The binder covered a largely hydrophobic surface of an SRPBCC domain-containing protein from Acidocella, where leucines and phenylalanines from loops, strands and a helical stretch lay beside an arginine-bearing helix. All structures and outcomes here were computed, so the rankings describe predicted interface quality and rest on no experiment.

Target sequence: MRRGFPLLCLLLSLSACGTADSRQSSLAAQGKTDPDAPLQTTQQISINAPADKIWALLANPQAWPGWNPIIAQTSAPGTLQSGSLFSYNADGMSIHAAVREFISSQALAWTGDVLNFHAIQTWTLTPQPGGVTLVSTSESVSGFLIGLFFSQARLERGDHSWLKNLKAAAELP

Starting antibody Fv: VH: EVQLVESGGGLVQPGGSLRLSCAASGFTFSDYFIHWVRQAPGKGLEWVASIFLLMGVTYYADSVKGRFTISADTSKNTAYLQMNSLRAEDTAVYYCARQPSPESSDGFGYWGQGTLVTVSS VL: DIQMTQSPSSLSASVGDRVTITCRASQSVLNDLAWYQQKPGKAPKLLIYSDTTLQSGVPSRFSGSRSGTDFTLTISSLQPEDFATYYCQQHSFSSWTFGQGTKVEIK

The predicted pose of the binder on its target:
Amino acid sequence: MRRGFPLLCLLLSLSACGTADSRQSSLAAQGKTDPDAPLQTTQQISINAPADKIWALLANPQAWPGWNPIIAQTSAPGTLQSGSLFSYNADGMSIHAAVREFISSQALAWTGDVLNFHAIQTWTLTPQPGGVTLVSTSESVSGFLIGLFFSQARLERGDHSWLKNLKAAAELP
Amino acid sequence: EVQLVESGGGLVQPGGSLRLSCAASGFTFSDYFIHWVRQAPGKGLEWVASIFLLMGVTYYADSVKGRFTISADTSKNTAYLQMNSLRAEDTAVYYCARQPSPESSDGFGYWGQGTLVTVSS
Amino acid sequence: DIQMTQSPSSLSASVGDRVTITCRASQSVLNDLAWYQQKPGKAPKLLIYSDTTLQSGVPSRFSGSRSGTDFTLTISSLQPEDFATYYCQQHSFSSWTFGQGTKVEIK
Repeated sequence: MRRGFPLLCLLLSLSACGTADSRQSSLAAQGKTDPDAPLQTTQQISINAPADKIWALLANPQAWPGWNPIIAQTSAPGTLQSGSLFSYNADGMSIHAAVREFISSQALAWTGDVLNFHAIQTWTLTPQPGGVTLVSTSESVSGFLIGLFFSQARLERGDHSWLKNLKAAAELP
Repeated sequence: EVQLVESGGGLVQPGGSLRLSCAASGFTFSDYFIHWVRQAPGKGLEWVASIFLLMGVTYYADSVKGRFTISADTSKNTAYLQMNSLRAEDTAVYYCARQPSPESSDGFGYWGQGTLVTVSS
Repeated sequence: DIQMTQSPSSLSASVGDRVTITCRASQSVLNDLAWYQQKPGKAPKLLIYSDTTLQSGVPSRFSGSRSGTDFTLTISSLQPEDFATYYCQQHSFSSWTFGQGTKVEIK
């Protein structure tokens, strides 16, 4: 780091920074989180709604603040696809995200960045009998001294709240 | 022994400027968040600003953004609060504080004695 | 910044009473909460951090709990040295916000 990493990162940084980002992006594109990350969670919920209805909520970041109180504001294109860039504010964090996996009504994953922290968020939607969908989300967060900014307990509460709010919104008539 | 000592308080006119210091001893200053907290006479506590030198981050309360600047000098083991465009509502005792340990993310475990800032014509 | 609503603003109690003080965060579950005691003319003293963790040297009669965005400080049996003002404080990613305080007075 002290050996001119910022300057090297600026001049040749796409390769060195892109290698770190490339690993995160490659994992997320496979629907995987980072197994080496110090903060990780996987949670599930059964939602009494079809996968297409849940997907319409999840794949539309512009509308997230309307049903997910964690999210204060967003900036996103009207239609997402793999490679789409968007941003959102969660509890004072301005997160810059890129969609890495996008399989309509089945799987969504994005990478997110704030400060020197790197997150992967993944989602899977699995239809079940009786008009129910099993929704699974996993998140990993890595970066220098992440524990001073974001605890494992806080990560777990955040993703639990994501699932509860998604369920509540999806189950409205 | 962990110690935090504030200085630089005093009487200043509205629109004026003042620089507070928080001299730290007994710990490696750059490894911790250092916080400024103020308390107006007879009122509650208000967080003002924070700095963490190791990552080069600073944070400010909305009430002081654009007017106050937190900084630090590791060679002097001292944090500073530069207060510009002072208003009557900035009148308070100003404390500096530190978290309990380098791995704790919250709570202010160590406090200085405070320094009084009075903004009055 | 997240709004913290602390209640009550004051209360009167006797030694031996069970006392509860409540804080509510506006709409965030991404915070951690601390509690402080302050006596007149003194700097605040940390009691509890990370919602429920007792600071070293703090008596076990103090406890904290969380239910969603609602937080409670409990003093199980009030002692003479506990008459003071109490503050909650939330910590989010980039801010530290105090409640308005609760003054606990002798009845």

Numbering is sequential along each chain. Binder residues are marked heavy or light, and all others belong to the target.

The first mutant changed heavy proline 102 to lysine in CDR-H3, where the proline had only grazed Leu148. It ranked higher than the start and became the incumbent. The lysine lay against Leu145, while heavy Gln99 and heavy Ser105 gained hydrogen bonds to the backbones of Leu148 and Gly147, respectively. Removing the rigid proline may have let the loop settle along the target's main chain.

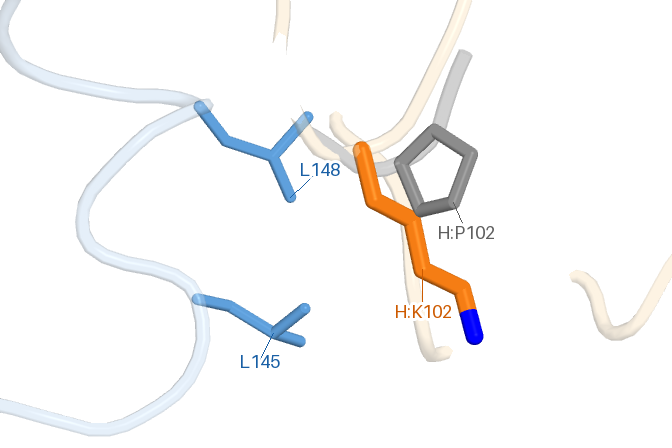
Heavy proline 102 to lysine near Leu145 and Leu148, with the old side chain gray, the new one orange and target residues blue. These views use one predicted model apiece and draw its polar contacts as dashes; the text follows the consensus of the predictions, so the two can differ.

Heavy tyrosine 59 to phenylalanine altered a CDR-H2 residue that brushed Leu115 and Phe149. The ranking was about level, and the incumbent stayed. The phenylalanine made no lasting contact, and the lost hydroxyl had probably contributed little.

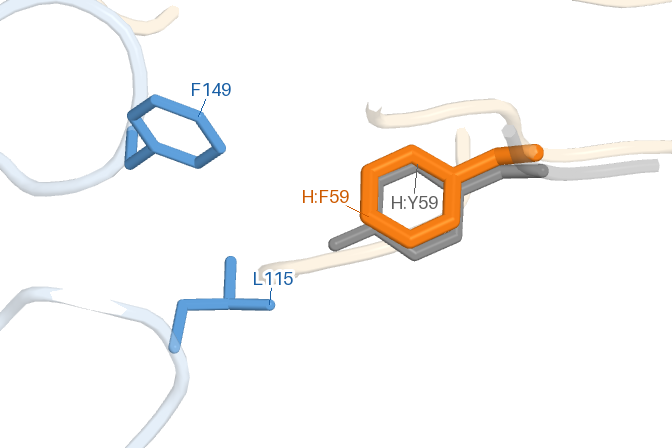
Heavy tyrosine 59 to phenylalanine, with Leu115 and Phe149.

One mutant combined heavy serine 104 to phenylalanine, light phenylalanine 93 to glutamate and light serine 94 to tyrosine. Heavy Ser104 had skimmed Gly147 and Leu148, and light Ser94 had skimmed Gly92, whereas light Phe93 in CDR-L3 nestled among Met93, Val114, Leu115 and Phe149. The mutant scored far below the incumbent and could not be placed reliably on the target. Putting a charge in that hydrophobic cluster was a plausible cause, although the swaps were not separated.

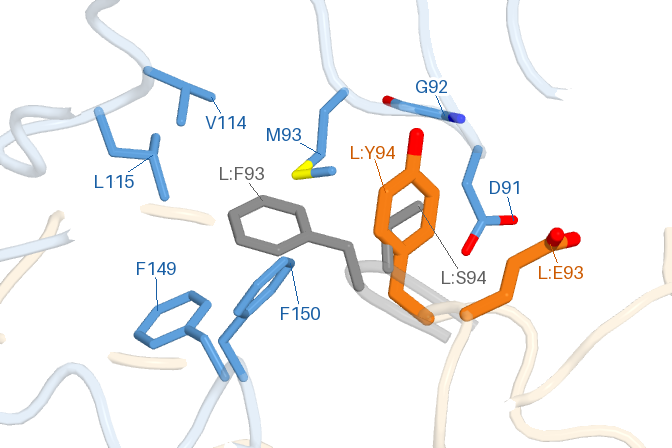
Light phenylalanine 93 to glutamate and light serine 94 to tyrosine, near Gly92, Met93, Leu115 and Phe149.

Light aspartate 32 to methionine replaced a CDR-L1 residue that formed a salt bridge with Arg157 and a hydrogen bond with Ser151. Predicted affinity was much lower. No trustworthy pose emerged, probably because methionine could reproduce neither polar interaction.

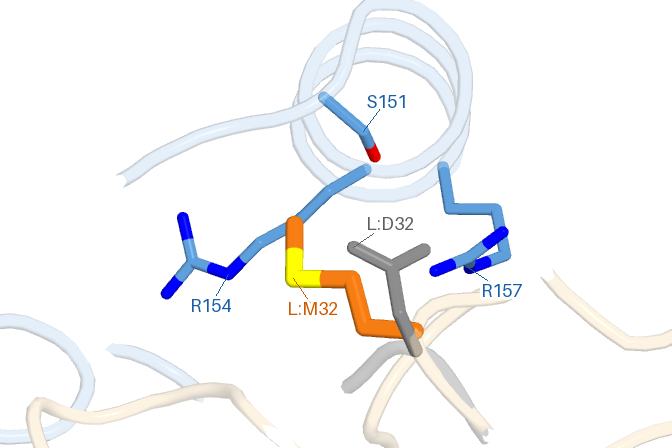
Light aspartate 32 to methionine, with Ser151, Arg154 and Arg157.

Heavy phenylalanine 33 to methionine came with heavy serine 105 to aspartate. The CDR-H1 phenylalanine had rested on Phe149, while the serine touched Phe149 and Phe150 and shared a backbone hydrogen bond with Gly147. The pair ranked far lower. Methionine still reached Phe149, aspartate kept Gly147 and Phe150, and heavy Tyr59 met Phe149, but the hydrogen bonds from heavy Gln99 to Leu148 and light Val29 to Arg157 disappeared. Either the missing ring or the added charge could have disturbed the fit.

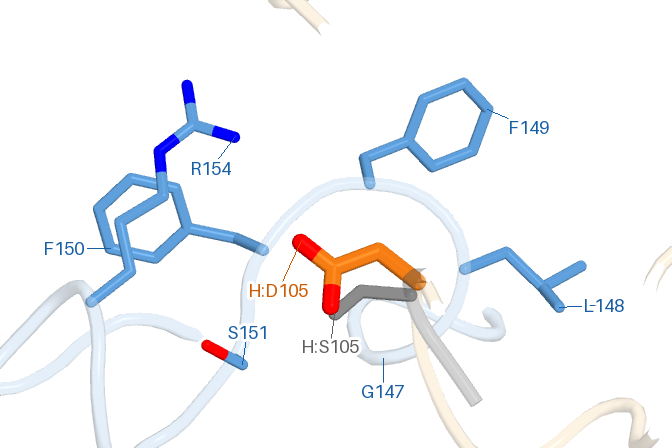
Heavy serine 105 to aspartate, beside Gly147, Phe149 and Phe150.

Light phenylalanine 93 to arginine changed only the residue lying against Met93, Val114, Leu115 and Phe149. This mutant scored far below the incumbent. The arginine found no stable partner, heavy Gln99 lost its bond to Leu148, and light Leu30 parted from Arg154. As with glutamate, a charged side chain appeared ill suited to this nonpolar site.

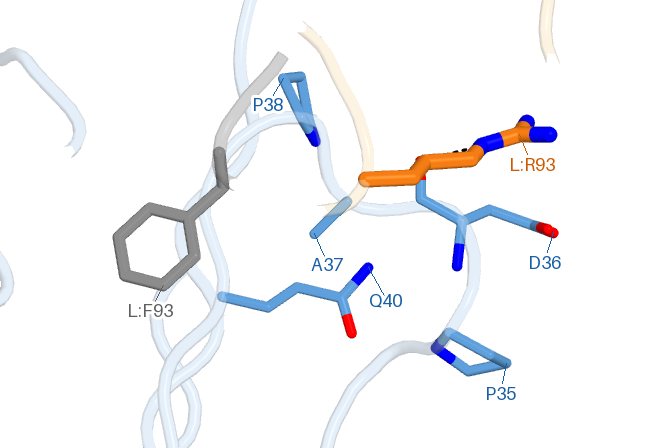
Light phenylalanine 93 to arginine, with the earlier binder overlaid on the new pose and Pro35, Asp36 and Pro38 drawn.

Light asparagine 31 to glutamate involved a CDR-L1 position with a backbone hydrogen bond to Arg157. Predicted affinity was essentially unchanged, and the swap was not kept. The bond survived, presumably because it did not depend on this side chain, while the new carboxylate sat near the similarly charged Asp91.

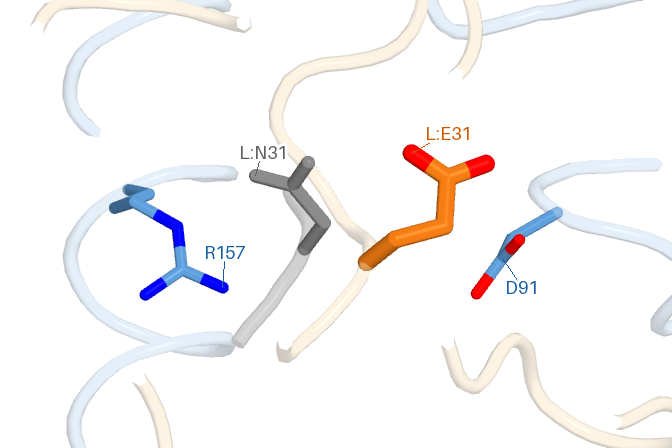
Light asparagine 31 to glutamate, with Asp91 and Arg157.

The next mutant paired heavy tyrosine 32 to phenylalanine with light leucine 30 to valine. The tyrosine had scarcely reached Leu148, while the leucine touched Asp91 and Arg154, with a backbone hydrogen bond to the latter. The mutant scored above the incumbent and replaced it. Heavy Phe32 remained peripheral, but light Val30 lay against Arg154, Arg157 and Gly158 and made a backbone hydrogen bond to Arg157, as light Val29 and light Asn31 lost theirs. The shorter side chain may have fitted the helix more closely, though neither swap was tested alone.

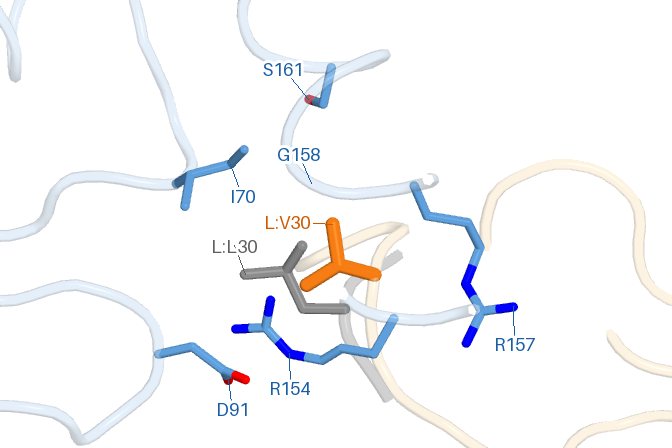
Light leucine 30 to valine, among Asp91, Arg154, Arg157 and Gly158.

Heavy glutamine 99 to valine exchanged the CDR-H3 side chain that hydrogen-bonded to the backbone of Leu148. Predicted affinity was far lower, and the pose became uncertain. Valine, being short and nonpolar, could not supply that bond, which likely explained the drop.

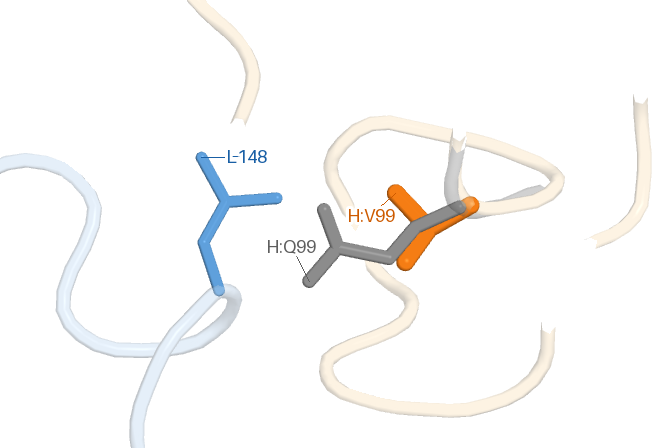
Heavy glutamine 99 to valine, next to Leu148.

Heavy phenylalanine 33 to tyrosine was tried with heavy phenylalanine 52 to leucine. Both rings had pressed against Leu148 and Phe149, and heavy Phe52 in CDR-H2 also met Leu145. The mutant ranked much lower, with no dependable pose. An added hydroxyl, a lost ring or both may have spoiled the close packing.

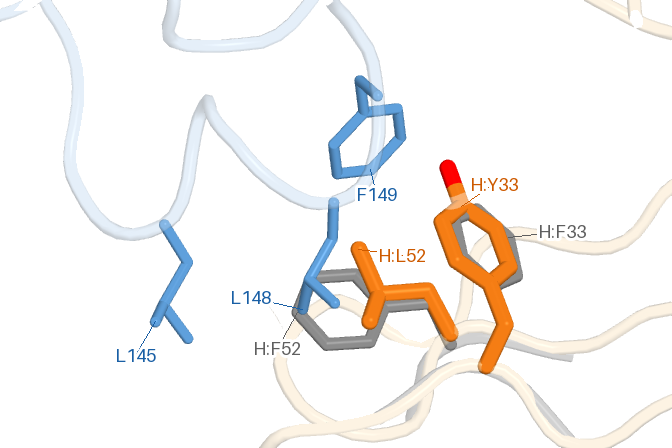
Heavy phenylalanine 33 to tyrosine and heavy phenylalanine 52 to leucine, with Leu145, Leu148 and Phe149.

Heavy phenylalanine 52 to threonine then changed the ring covering Leu145, Leu148 and Phe149 on its own. It scored far below the incumbent, and its placement was unresolved. Consistent with the leucine mutant, this patch seemed to need a broad aromatic face.

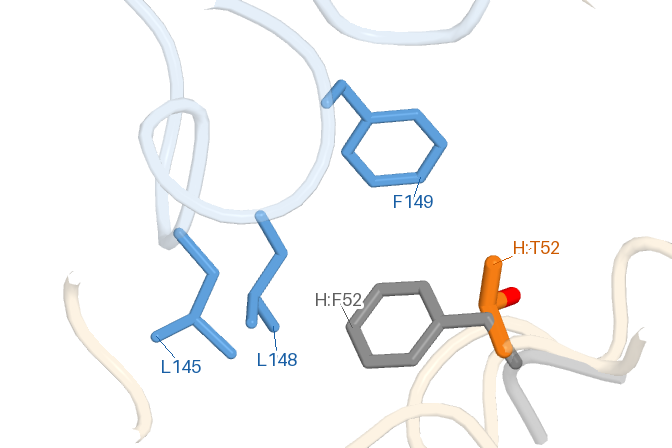
Heavy phenylalanine 52 to threonine, with Leu145, Leu148 and Phe149.

Heavy tyrosine 59 to isoleucine, heavy glutamine 99 to tyrosine and light aspartate 32 to tyrosine arrived together. Heavy Tyr59 had lightly touched Leu115 and Phe149, the glutamine had bonded to Leu148, and the aspartate had held Ser151 and Arg157. Predicted affinity was much lower, and no reliable complex was obtained. Losing the polar anchors was the likely reason, since each had already proved sensitive to a single swap.

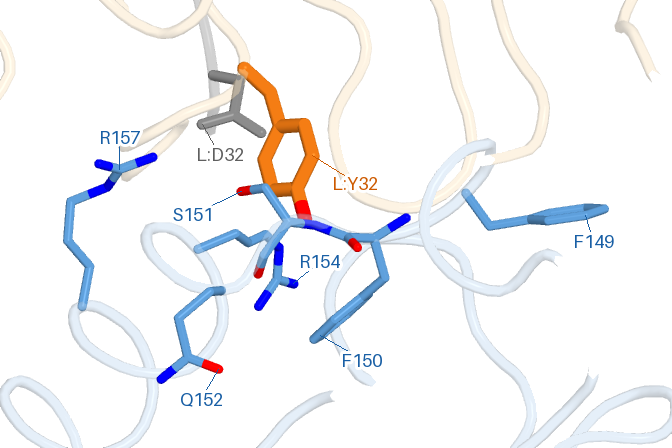
Light aspartate 32 to tyrosine, near Ser151, Arg154 and Arg157.

Another mutant reverted heavy phenylalanine 32 to tyrosine and added heavy leucine 54 to tyrosine in CDR-H2 and light histidine 91 to arginine in CDR-L3. The old residues had, respectively, grazed Leu148, contacted Phe144 and rested on Phe149. It ranked higher and became the incumbent. Heavy Tyr32 stayed marginal, heavy Tyr54 spanned Phe144 and Leu145, and light Arg91 kept Phe149 while hydrogen-bonding to the backbone of Leu148. Among other shifts, heavy Asp31 reached Leu145 and light Asn31 regained its bond to Arg157. Wider aromatic coverage and the arginine's long reach may both have helped, but their shares were unknown.

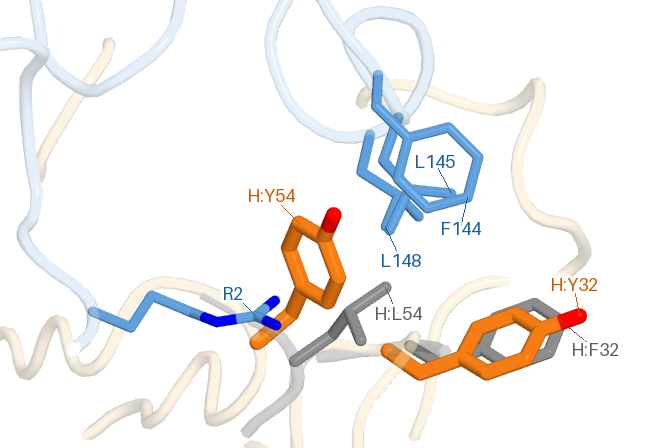
Heavy leucine 54 to tyrosine and heavy phenylalanine 32 to tyrosine, with Phe144, Leu145 and Leu148.

Heavy leucine 53 to serine accompanied light phenylalanine 93 to glutamate. The CDR-H2 leucine had no regular target partner, while the phenylalanine touched Gly92, Met93, Val114, Leu115, Phe149 and Phe150. This mutant ranked far lower. Glutamate retained only Met93, heavy Tyr54 lost Leu145, and heavy Met55 lost Phe117. The missing ring was the likelier cause, given the arginine result at that position, though the serine could have contributed.

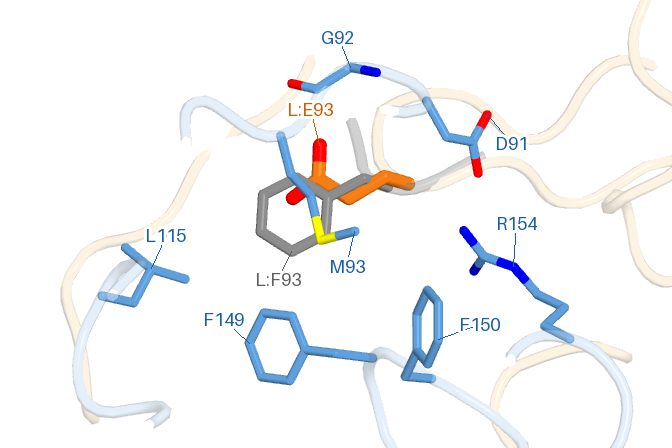
Light phenylalanine 93 to glutamate, near Met93, Leu115, Phe149 and Phe150.

The best design carried heavy Tyr54, heavy Lys102, light Val30 and light Arg91. It scored far above the start, and its interface was predicted with confidence.

Final sequence: VH: EVQLVESGGGLVQPGGSLRLSCAASGFTFSDYFIHWVRQAPGKGLEWVASIFLYMGVTYYADSVKGRFTISADTSKNTAYLQMNSLRAEDTAVYYCARQPSKESSDGFGYWGQGTLVTVSS VL: DIQMTQSPSSLSASVGDRVTITCRASQSVVNDLAWYQQKPGKAPKLLIYSDTTLQSGVPSRFSGSRSGTDFTLTISSLQPEDFATYYCQQRSFSSWTFGQGTKVEIK

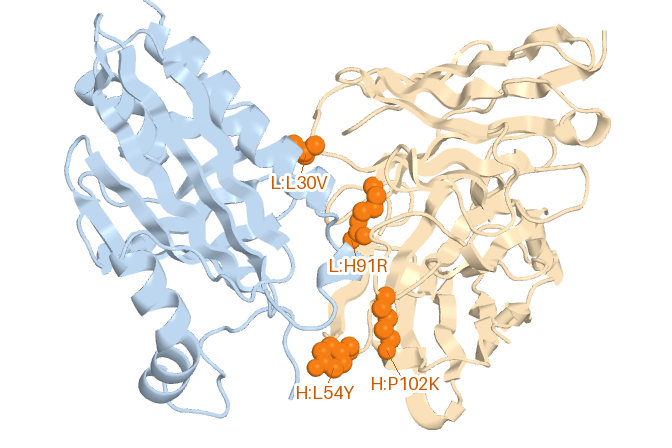
The final complex, with the target pale blue, the binder pale orange and side chains that differ from the start as orange spheres.

Against this target, the predictions favored aromatic cover of the hydrophobic surface: heavy Phe52 over Leu145, Leu148 and Phe149, and light Phe93 among Met93, Val114, Leu115 and Phe149. They also favored polar anchors, namely a hydrogen-bonding side chain at heavy 99 for the Leu148 backbone and a carboxylate at light 32 for Ser151 and Arg157. Lysine was preferred to proline at heavy 102. Support for heavy Phe33, heavy Tyr54, light Val30 and light Arg91 came only from combined swaps, while heavy 59 tolerated phenylalanine and light 31 tolerated glutamate. The predictions argued against a charge at light 93, a smaller side chain at heavy 52, and hydrophobic replacements for either polar anchor.